# Reading a nanobody interface with a BrnT family toxin

The target is a bacterial BrnT family toxin: MTVKKLIWDGWNIEHIARHNVTKDEVEELCTYQPIVEKGYGGRIRLIGPTNSGRMLGIVLAPKSDKIYYVVTARPASRKERKAYEQKNTKI

The starting binder is a 124-residue nanobody: DVQLVESGGGLVQPGGSLRLSCAYSGSIYRIYMMDWYRQAPGKERELVAGISYSILTGADSTNYADSVKGRFTISRDSAKNTVYLQMNSLKPEDTAVYYCNAKGVSRGTVYRYWGQGTQVTVSS

A model of the two together, with the target as the first chain:
């Protein structure tokens, strides 16, 4: 999967800040081989670590080809962490 | 657990080249980033290069210490479970023990795994 661009606005930046997640942490996660799970309605879930080792779950909504709006980002749930650890991450 | 074995070190003249290899095995499905570090005598261990994968570009995500940019290239061959460090235009100050490091997730926590190191000596 390739994500050409993440769309940010004041709403989603403030929304994820309530979970103590920054825009930069979401961007970092995309560079650290996150697992990708397809969701309902074309939504995409990303799960992975940040530079600090913090595990996050990210929800993306499609806007156009390879361009996604960040719907939410928060610390990964137990289910999400388990899913990440069970995936084959071939570096 | 992850096991890392470095190889390819040796003695080389200034301006020469070496290719280091890091073979990894074990719980490789939980490794998300591989790094090369080095430690010269009397100095602290320092990051040299790192590799992962970016979904923003659809390609490997690499980073380098300023002191090696343009001279060193990190790469990987996932089919061989191996990460490489191509070192060109070597200088005496590149002399160090080079360590492979893997970042992985175990029991919900990020851990680092280290190899035993391989000696690189650049001397005329």
């Amino acid at each position: 999967m390739t994500v050409k661009k993440l769309i940010w606005d004041g709403w989603n930046i403030e929304h994820i800040a309530r979970h103590n997640v920054t825009k930069d942490e979401v961007e970092e996660l995309c560079t650290y081989q996150p697992i990708v799970e397809k969701g309902y309605g074309g939504r995409i879930r990303l799960i992975g670590p940040t530079n600090s080792g913090r595990m996050l779950g990210i929800v993306l909504a499609p806007k156009s080809d390879k361009i996604y709006y960040v719907v939410t980002a928060r610390p990964a749930s137990r289910k999400e962490r388990k899913a990440y650890e069970q995936k084959n991450t071939k570096i | 657990d992850v096991q890392l074995v470095e190889s390819g070190g040796g003695l080389v003249q200034p301006g020469g080249s070496l290719r280091l290899s890091c073979a990894y095995s074990g719980s490789i499905y939980r490794i998300y980033m591989m790094d090369w570090y080095r430690q010269a005598p009397g100095k602290e261990r320092e990051l040299v290069a790192g590799i992962s994968y970016s979904i923003l570009t659809g390609a490997d995500s690499t980073n380098y210490a300023d002191s090696v940019k343009g001279r060193f290239t990190i790469s990987r061959d996932s089919a061989k479970n191996t990460v490489y460090l191509q070192m060109n235009s070597l200088k005496p100050e590149d002399t160090a023990v080079y360590y492979c490091n893997a970042k992985g997730v175990s029991r919900g926590t990020v851990y680092r795994y280290w190899g035993q190191g391989t000696q690189v000596t650049v001397s005329s």

The nanobody meets the toxin with all three of its binding loops, or CDRs. CDR2 lies along target Cys30 to Pro34 and reaches Val3 and Leu46. CDR1 touches target Tyr32, Pro49 and Glu85, and shares the toxin's terminal Ile91 with the nanobody framework. CDR3 meets target Gly53 and the helix bearing Tyr84 and Glu85.

However plausible they look, all structures and binding effects here are computed, not measured. Each design edits the best one so far, called the template. Edits are always in the binder, and numbering runs sequentially along each chain rather than by an antibody scheme.

## 1. Ser106→Arg

What's your call on Ser106→Arg in CDR3: keep, cut or indifferent? Keep; predicted binding improves, and the edit enters the template.

Serine and arginine both only graze target Glu85, while binder Asn81 gains a hydrogen bond to target Lys90. A positive charge near the glutamate may help, but the local contacts don't establish that.

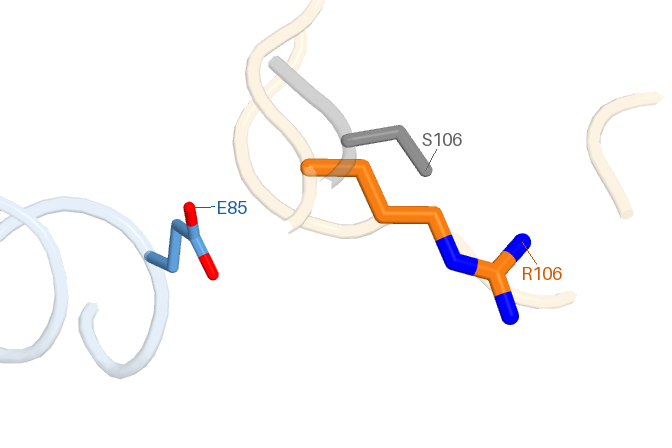
Ser106→Arg beside target Glu85, with the old side chain gray, the new one orange and target residues blue. Here and below, any dashes link polar atoms that lie close in one sampled model; the text goes by what most predictions agree on, which may be fewer bonds.

## 2. Met33→Arg and Thr109→Asn

How do Met33→Arg in CDR1 and Thr109→Asn in CDR3 affect affinity? No discernible effect is predicted, so the template stays.

Arginine rests against target Tyr32 as methionine does, perhaps through its long hydrocarbon stem. Asparagine loses threonine's faint touch on target Arg81. Elsewhere, a backbone hydrogen bond to target Ile91 appears, while a contact with target Tyr84 and a bond to Thr31 disappear.

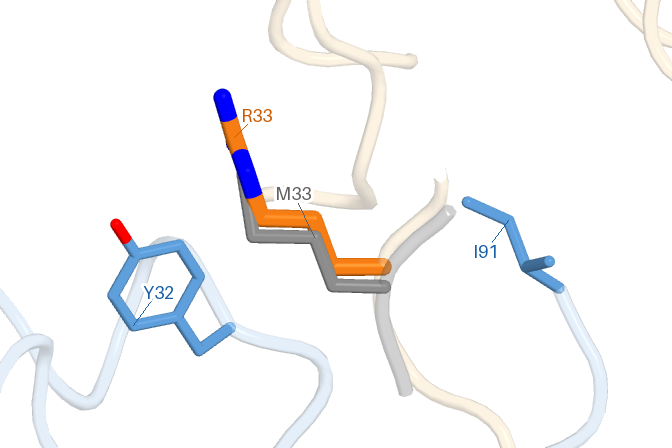
Met33→Arg with target Tyr32 and Ile91.

## 3. Val105→Trp and Gly108→Pro

Would you expect Val105→Trp and Gly108→Pro, both in CDR3, to loosen the binder's hold? Yes, the modelled hold loosens greatly, and both are dropped.

In the template, Val105 nestles against target Met55, Tyr84 and Glu85, and the Gly108 backbone hydrogen-bonds to target Arg81 and Glu85. The variant cannot be placed reliably. Tryptophan may be too bulky, and proline lacks a backbone NH to donate, so either could be responsible.

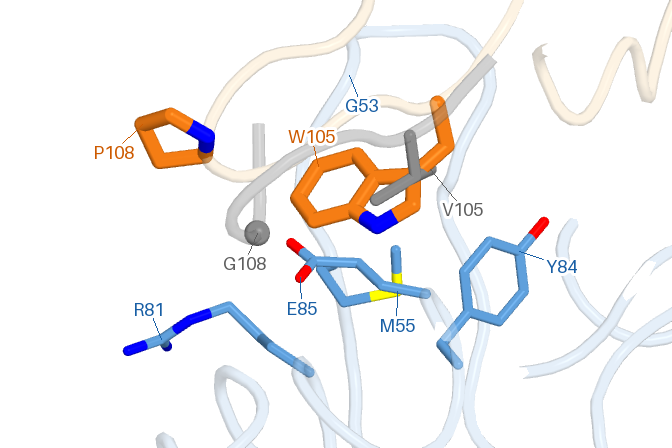
Val105→Trp and Gly108→Pro among target Met55, Arg81, Tyr84 and Glu85.

## 4. Ser52→Gly and Tyr53→Arg

What's the likely effect of Ser52→Gly with Tyr53→Arg in CDR2? A large loss in predicted binding, so neither is kept.

Ser52 touches target Tyr32 and hydrogen-bonds to the backbone of target Thr31. Tyr53 lies against target Gln33, their backbones bonded. The edited binder's position is uncertain. Glycine removes a hydroxyl and adds flexibility, while arginine trades a ring for a charge; either might unsettle this pairing.

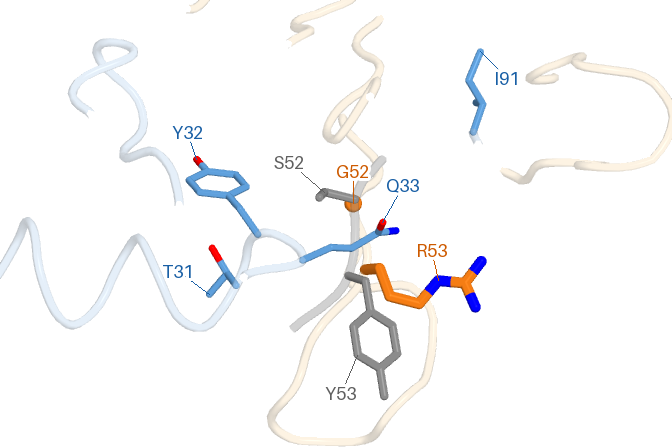
Ser52→Gly and Tyr53→Arg with target Thr31, Tyr32, Gln33 and Ile91.

## 5. Tyr32→Lys and Val105→Lys

In your view, is Tyr32→Lys in CDR1 with Val105→Lys in CDR3 a gain or a loss? A heavy loss, by prediction, and the template stands.

Binder Tyr32 leans on target Tyr32 and Pro49, and Val105 on target Met55, Tyr84 and Glu85. No dependable arrangement emerges with the lysines. Burying charges against these largely nonpolar surfaces is probably costly.

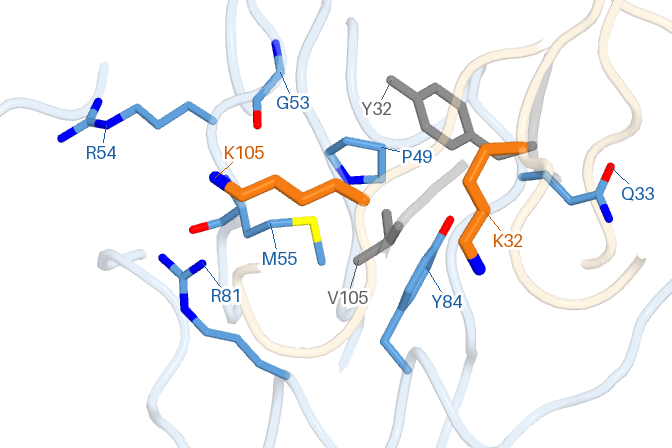
Tyr32→Lys and Val105→Lys laid onto the template's pose, with target Pro49, Met55 and Tyr84.

## 6. Lys103→Arg and Val110→Thr

Keep, cut or indifferent: where do you put Lys103→Arg with Val110→Thr in CDR3? Keep; computed binding improves greatly, and both join the template.

Lys103 has no lasting partner, whereas arginine hydrogen-bonds to the backbone of target Asn51. Threonine, shaped like valine but carrying a hydroxyl, retains the contact with target Gly53, bonds to its backbone and also reaches target Met55.

These gains seem to outweigh the packing that binder Arg30, Tyr32 and Met34 lose with target Tyr84, Tyr32 and Ile91, respectively. Neither edit can be credited alone.

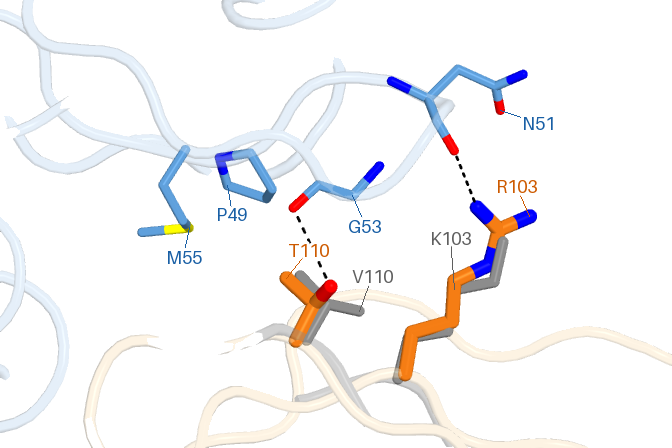
Lys103→Arg and Val110→Thr with target Pro49, Asn51, Gly53 and Met55.

## 7. Tyr32→Lys and Val105→Leu

What do Tyr32→Lys and Val105→Leu do to affinity? Predicted affinity falls sharply, and the pair is discarded.

The template sets binder Tyr32 against target Pro49, and Val105 against target Tyr84 and Glu85. This design has no trustworthy placement. Keeping position 105 hydrophobic is evidently not enough when position 32 is lysine, though leucine's extra bulk may carry its own cost.

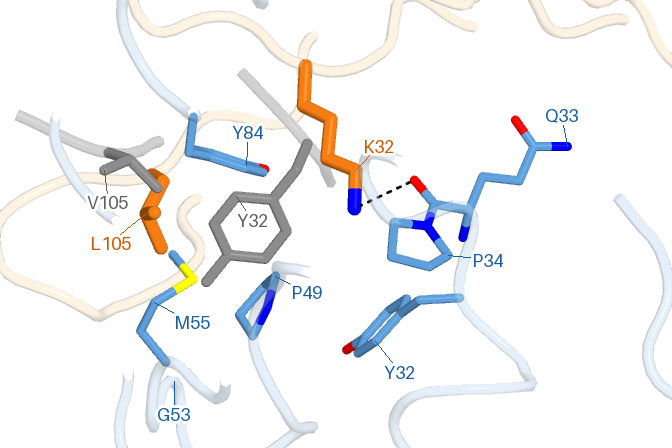
Tyr32→Lys and Val105→Leu with target Tyr32, Pro49, Met55 and Tyr84.

## 8. Tyr53→Phe and Ser54→Thr

Would Tyr53→Phe and Ser54→Thr in CDR2 loosen the hold? Yes, it is predicted to loosen considerably, so the template is unchanged.

Tyr53 pairs with target Gln33, and Ser54 sits against target Thr31. Removing a hydroxyl from one and adding a methyl to the other leaves the binding mode unresolved. The contacts don't explain so large a response to such modest edits.

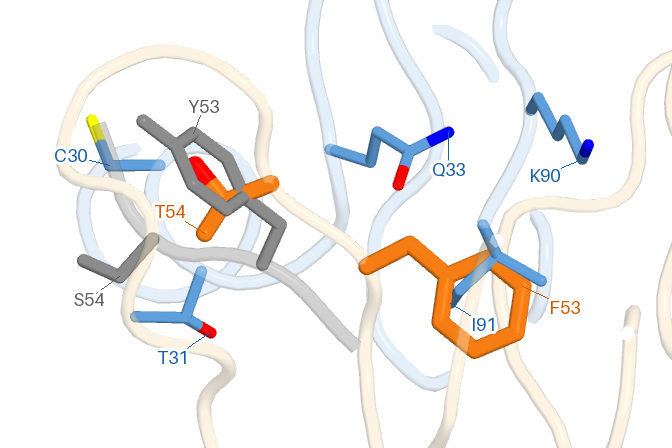
Tyr53→Phe and Ser54→Thr laid onto the template's pose, with target Cys30, Thr31 and Gln33.

## 9. Tyr32→Met and Gly108→Asp

What is likely to follow from Tyr32→Met and Gly108→Asp? A large loss in modelled binding; neither edit goes forward.

The new complex is too uncertain to read. Methionine may fit target Pro49 less well than tyrosine's flat ring does. Aspartate puts a charged side chain where glycine's backbone bonds to target Arg81 and Glu85, and could strain the loop or repel the glutamate.

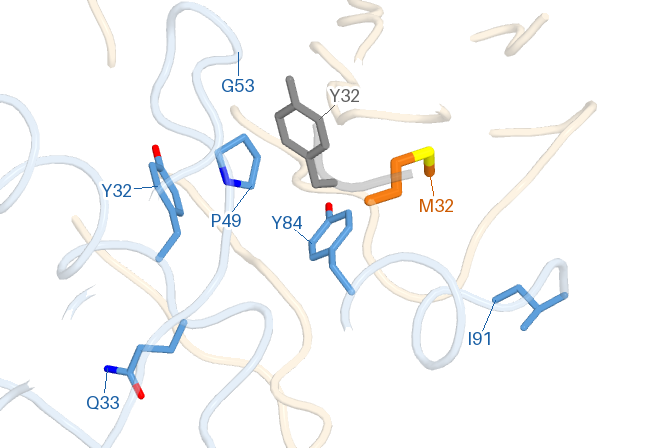
Tyr32→Met with target Tyr32, Gln33, Pro49 and Tyr84.

## 10. Ile28→Thr

Would you judge Ile28→Thr in CDR1 a gain or a loss? Seemingly neither; the prediction is a wash, and the template keeps isoleucine.

Isoleucine lies against target Lys90, which the smaller, more polar threonine merely brushes. That hydrophobic contact appears to contribute little here.

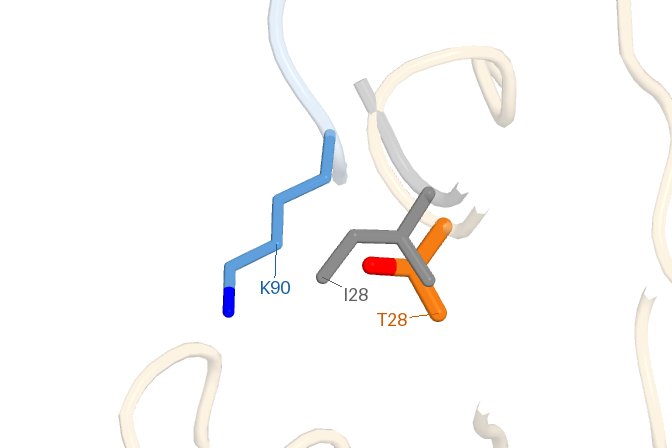
Ile28→Thr beside target Lys90.

## 11. Arg107→Gly

What's your call on Arg107→Gly in CDR3: keep, cut or indifferent? Indifferent; predicted binding is flat, and the template stays.

Both residues hydrogen-bond to target Glu85 through their backbone. An arginine beside a glutamate suggests a salt bridge, but this contact needs no side chain, which probably explains the tolerance.

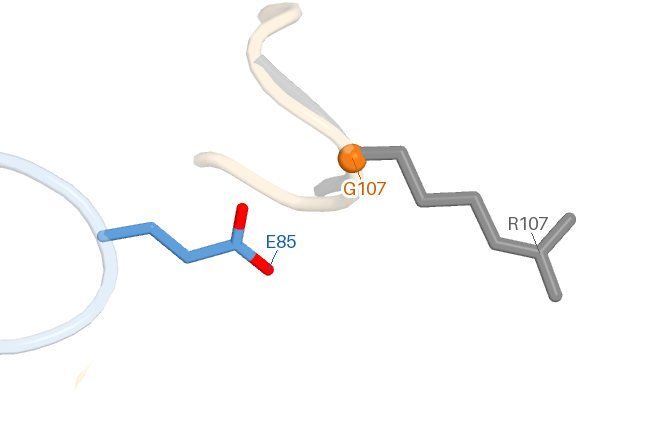
Arg107→Gly beside target Glu85.

## 12. Ile55→Thr and Arg107→Lys

How would you rate the effect of Ile55→Thr in CDR2 with Arg107→Lys? Computed affinity drops steeply, and both are set aside.

Ile55 fills a hydrophobic patch of target Val3, Cys30, Pro34 and Leu46, and pairs with the Cys30 backbone. Arg107 offers its backbone to target Glu85. The variant finds no convincing position. Since position 107 tolerates glycine, the smaller, polar Thr55 is the likelier cause, though it is not tested alone.

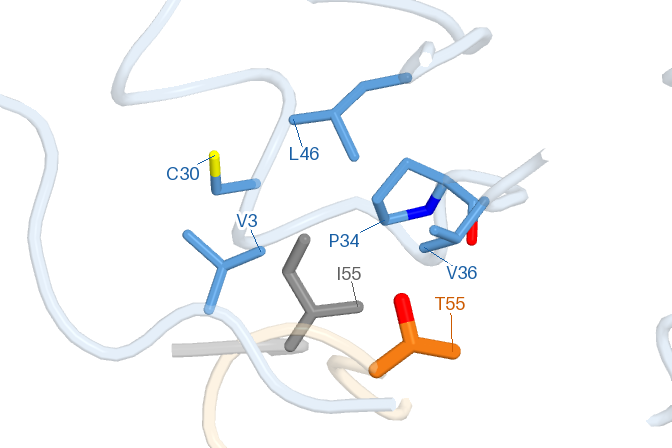
Ile55→Thr laid onto the template's pose, with target Val3, Cys30, Pro34 and Leu46.

## 13. Arg107→Tyr

Do you expect Arg107→Tyr to loosen the hold? No, the modelled hold is about the same, and the edit is not adopted.

The backbone bond to target Glu85 survives, again suggesting that the side chain matters little. Elsewhere, binder Arg30 gains contacts with target Gln33 and Tyr84, while binder Ser78 loses its bond to target Ile91.

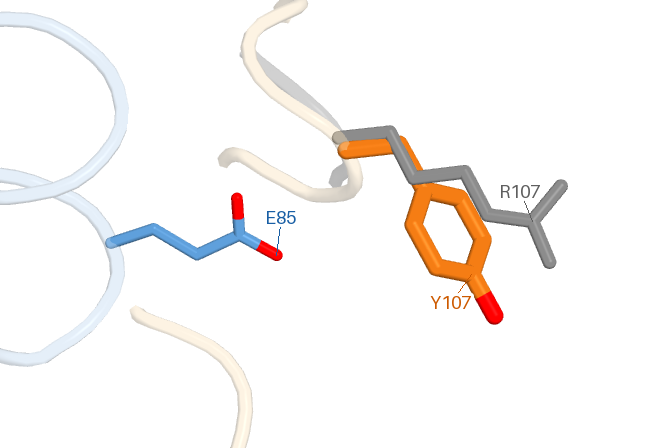
Arg107→Tyr beside target Glu85.

## 14. Tyr53→Asp and Arg107→Trp

What's the likely result of Tyr53→Asp with Arg107→Trp? A severe loss in predicted binding, so the template stands.

With the variant's placement in doubt, the old backbone bonds to target Gln33 and Glu85 cannot be followed. Aspartate may be a poor substitute for the ring lying against Gln33. Position 107 accepts tyrosine, which points suspicion at position 53 without clearing tryptophan.

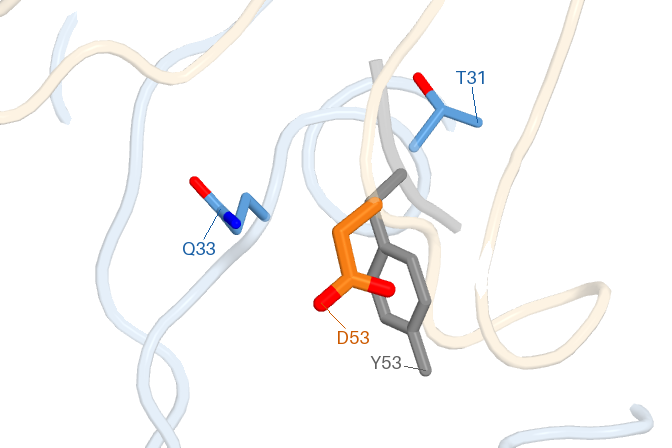
Tyr53→Asp with target Thr31 and Gln33.

## 15. Ile28→Thr and Arg107→Gly

Is Ile28→Thr together with Arg107→Gly a gain or a loss, in your view? A predicted gain, and both edits enter the template.

Thr28 rests against target Lys90 as isoleucine does, and Gly107 preserves the backbone bond to target Glu85. The backbones of binder Tyr29 and Ile31 gain hydrogen bonds to target Asn88, and binder Ser52 gains one to the backbone of target Gln33. Each edit is neutral alone, so together they may let the loops settle differently.

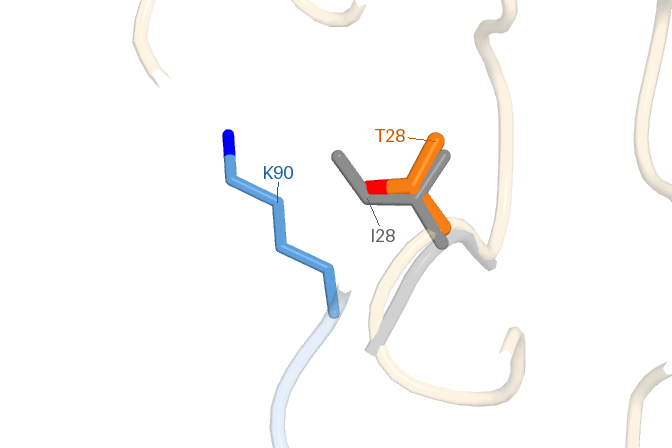
Ile28→Thr beside target Lys90.

## 16. Tyr32→Trp

Keep, cut or indifferent for Tyr32→Trp? Cut; predicted binding worsens greatly.

Tyrosine touches target Pro49, and tryptophan adds target Tyr32 and Tyr84. Binder Tyr24 and Arg30 also gain contacts. However, Arg30 loses its salt bridge to target Glu85, binder Tyr29 its bond to target Asn88, and binder Thr28 its contact with target Lys90. The larger ring seems to win local packing by disturbing the rest of CDR1.

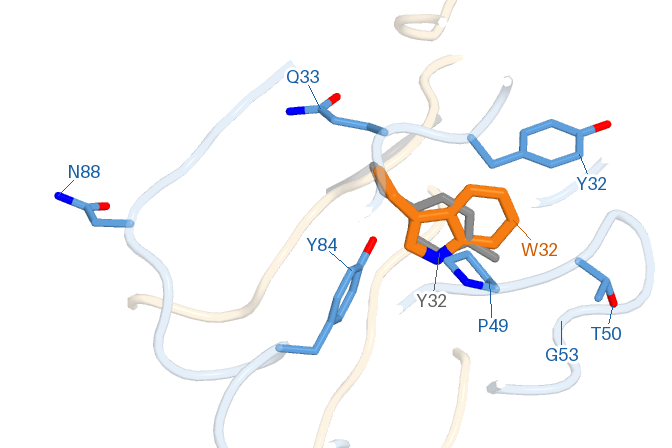
Tyr32→Trp with target Tyr32, Pro49, Tyr84 and Asn88.

## 17. Tyr53→Lys and Gly107→Val

How does affinity respond to Tyr53→Lys and Gly107→Val? It is computed to fall a long way, and neither is retained.

In the template, Tyr53 lies along target Gln33 and Gly107 bonds to target Glu85; the variant yields no reliable complex. Every design replacing Tyr53 has fared badly, which suggests that tyrosine matters, although branched valine could also restrict CDR3.

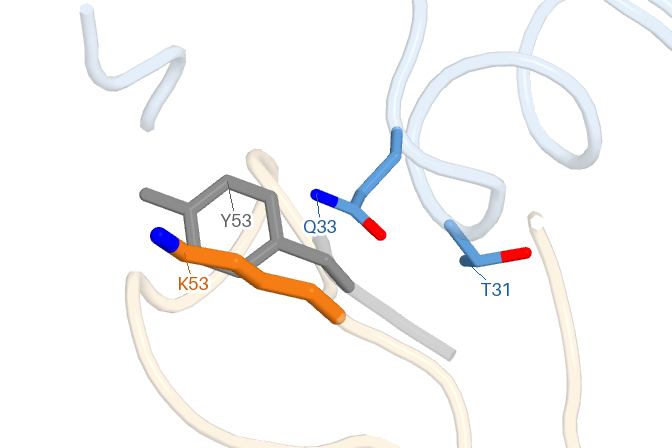
Tyr53→Lys with target Thr31 and Gln33.

## 18. Tyr29→Gln and Tyr32→Trp

Would you expect Tyr29→Gln and Tyr32→Trp in CDR1 to loosen the hold? Yes, the predicted hold is far looser, and both are dropped.

Position 29 loses its backbone bond to target Asn88 and only skims target Thr89. Tryptophan keeps target Pro49 and adds target Tyr32, but binder Arg30 again loses its salt bridge, and binder Thr28 and Ile31 let go of target Lys90 and Asn88. Tryptophan alone does similar damage, and glutamine does not rescue it.

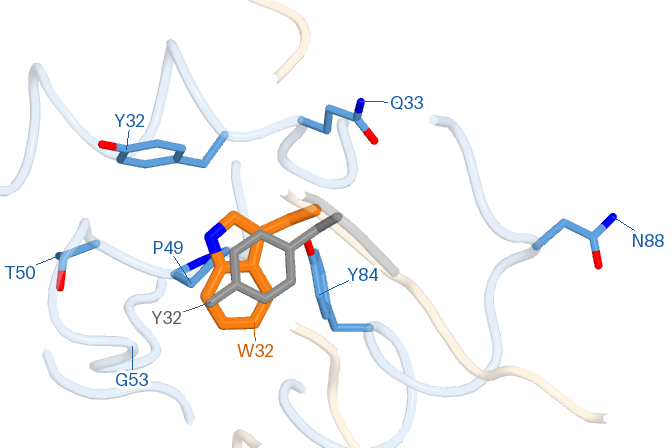
Tyr32→Trp among target Tyr32, Gln33, Pro49 and Asn88.

## 19. Ser54→Asp and Thr110→Asp

What's the likely effect of Ser54→Asp in CDR2 with Thr110→Asp in CDR3? A large loss in expected binding, leaving the template as it is.

Ser54 touches target Thr31, while Thr110 bonds to the backbone of target Gly53 and meets target Met55. The variant cannot be positioned with confidence. Aspartate is costly to bury and, when charged, cannot donate a hydrogen bond as a hydroxyl can, so either site might reject it.

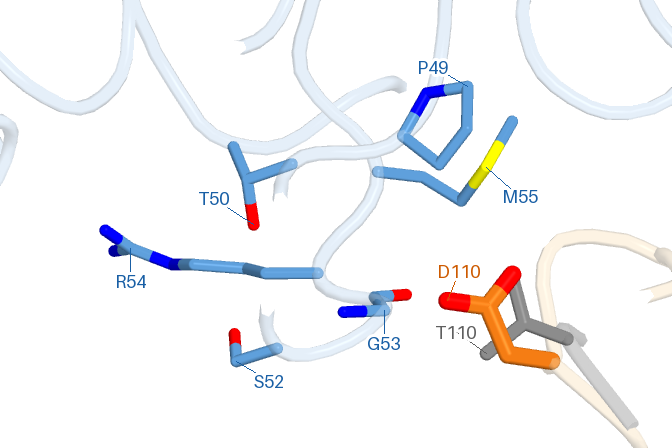
Thr110→Asp laid onto the template's pose, with target Pro49, Gly53 and Met55.

## The resulting binder

The best overall is design 15: DVQLVESGGGLVQPGGSLRLSCAYSGSTYRIYMMDWYRQAPGKERELVAGISYSILTGADSTNYADSVKGRFTISRDSAKNTVYLQMNSLKPEDTAVYYCNARGVRGGTTYRYWGQGTQVTVSS

It carries Ile28→Thr, Lys103→Arg, Ser106→Arg, Arg107→Gly and Val110→Thr. It is predicted to bind far better than the start, and its interface is modelled with confidence.

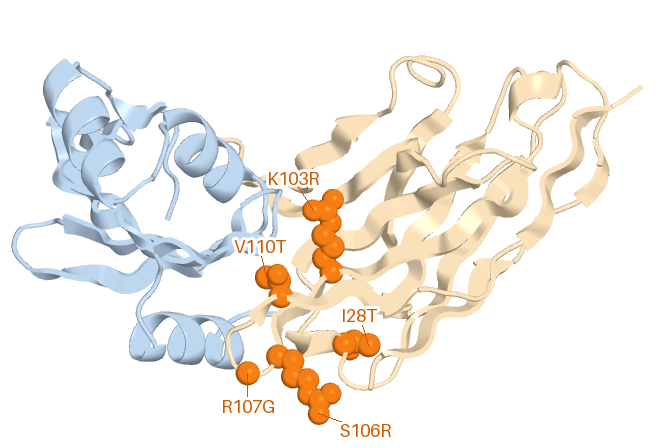
The whole final complex, with the target pale blue, the binder pale orange and side chains that differ from the start as orange spheres.

## What this target wants

In CDR2, the predictions favor hydrophobic Ile55 against target Val3, Cys30, Pro34 and Leu46, with Tyr53 along target Gln33 and small serines at 52 and 54. These preferences are inferred from paired edits.

In CDR1, they favor tyrosine at 32 against target Pro49, in a loop that keeps Arg30 paired with target Glu85 and its backbone bonded to target Asn88. Framework Tyr24, Arg76, Ser78 and Asn81 help hold the toxin's tail.

In CDR3, they favor compact, nonpolar Val105 against target Tyr84, glycine at 108, and Arg103 with Thr110 as hydrogen-bond donors to the target backbone at Asn51 and Gly53. Arginine is preferred to serine at 106. Positions 28 and 107 are more forgiving, with threonine and glycine helping only together.

The predictions argue against tryptophan at binder position 32 and, less directly, against charges at 32, 53, 54, 105, 108 and 110, extra bulk at 105 and a polar residue at 55. They favor added contacts that leave the surrounding hydrogen bonds intact.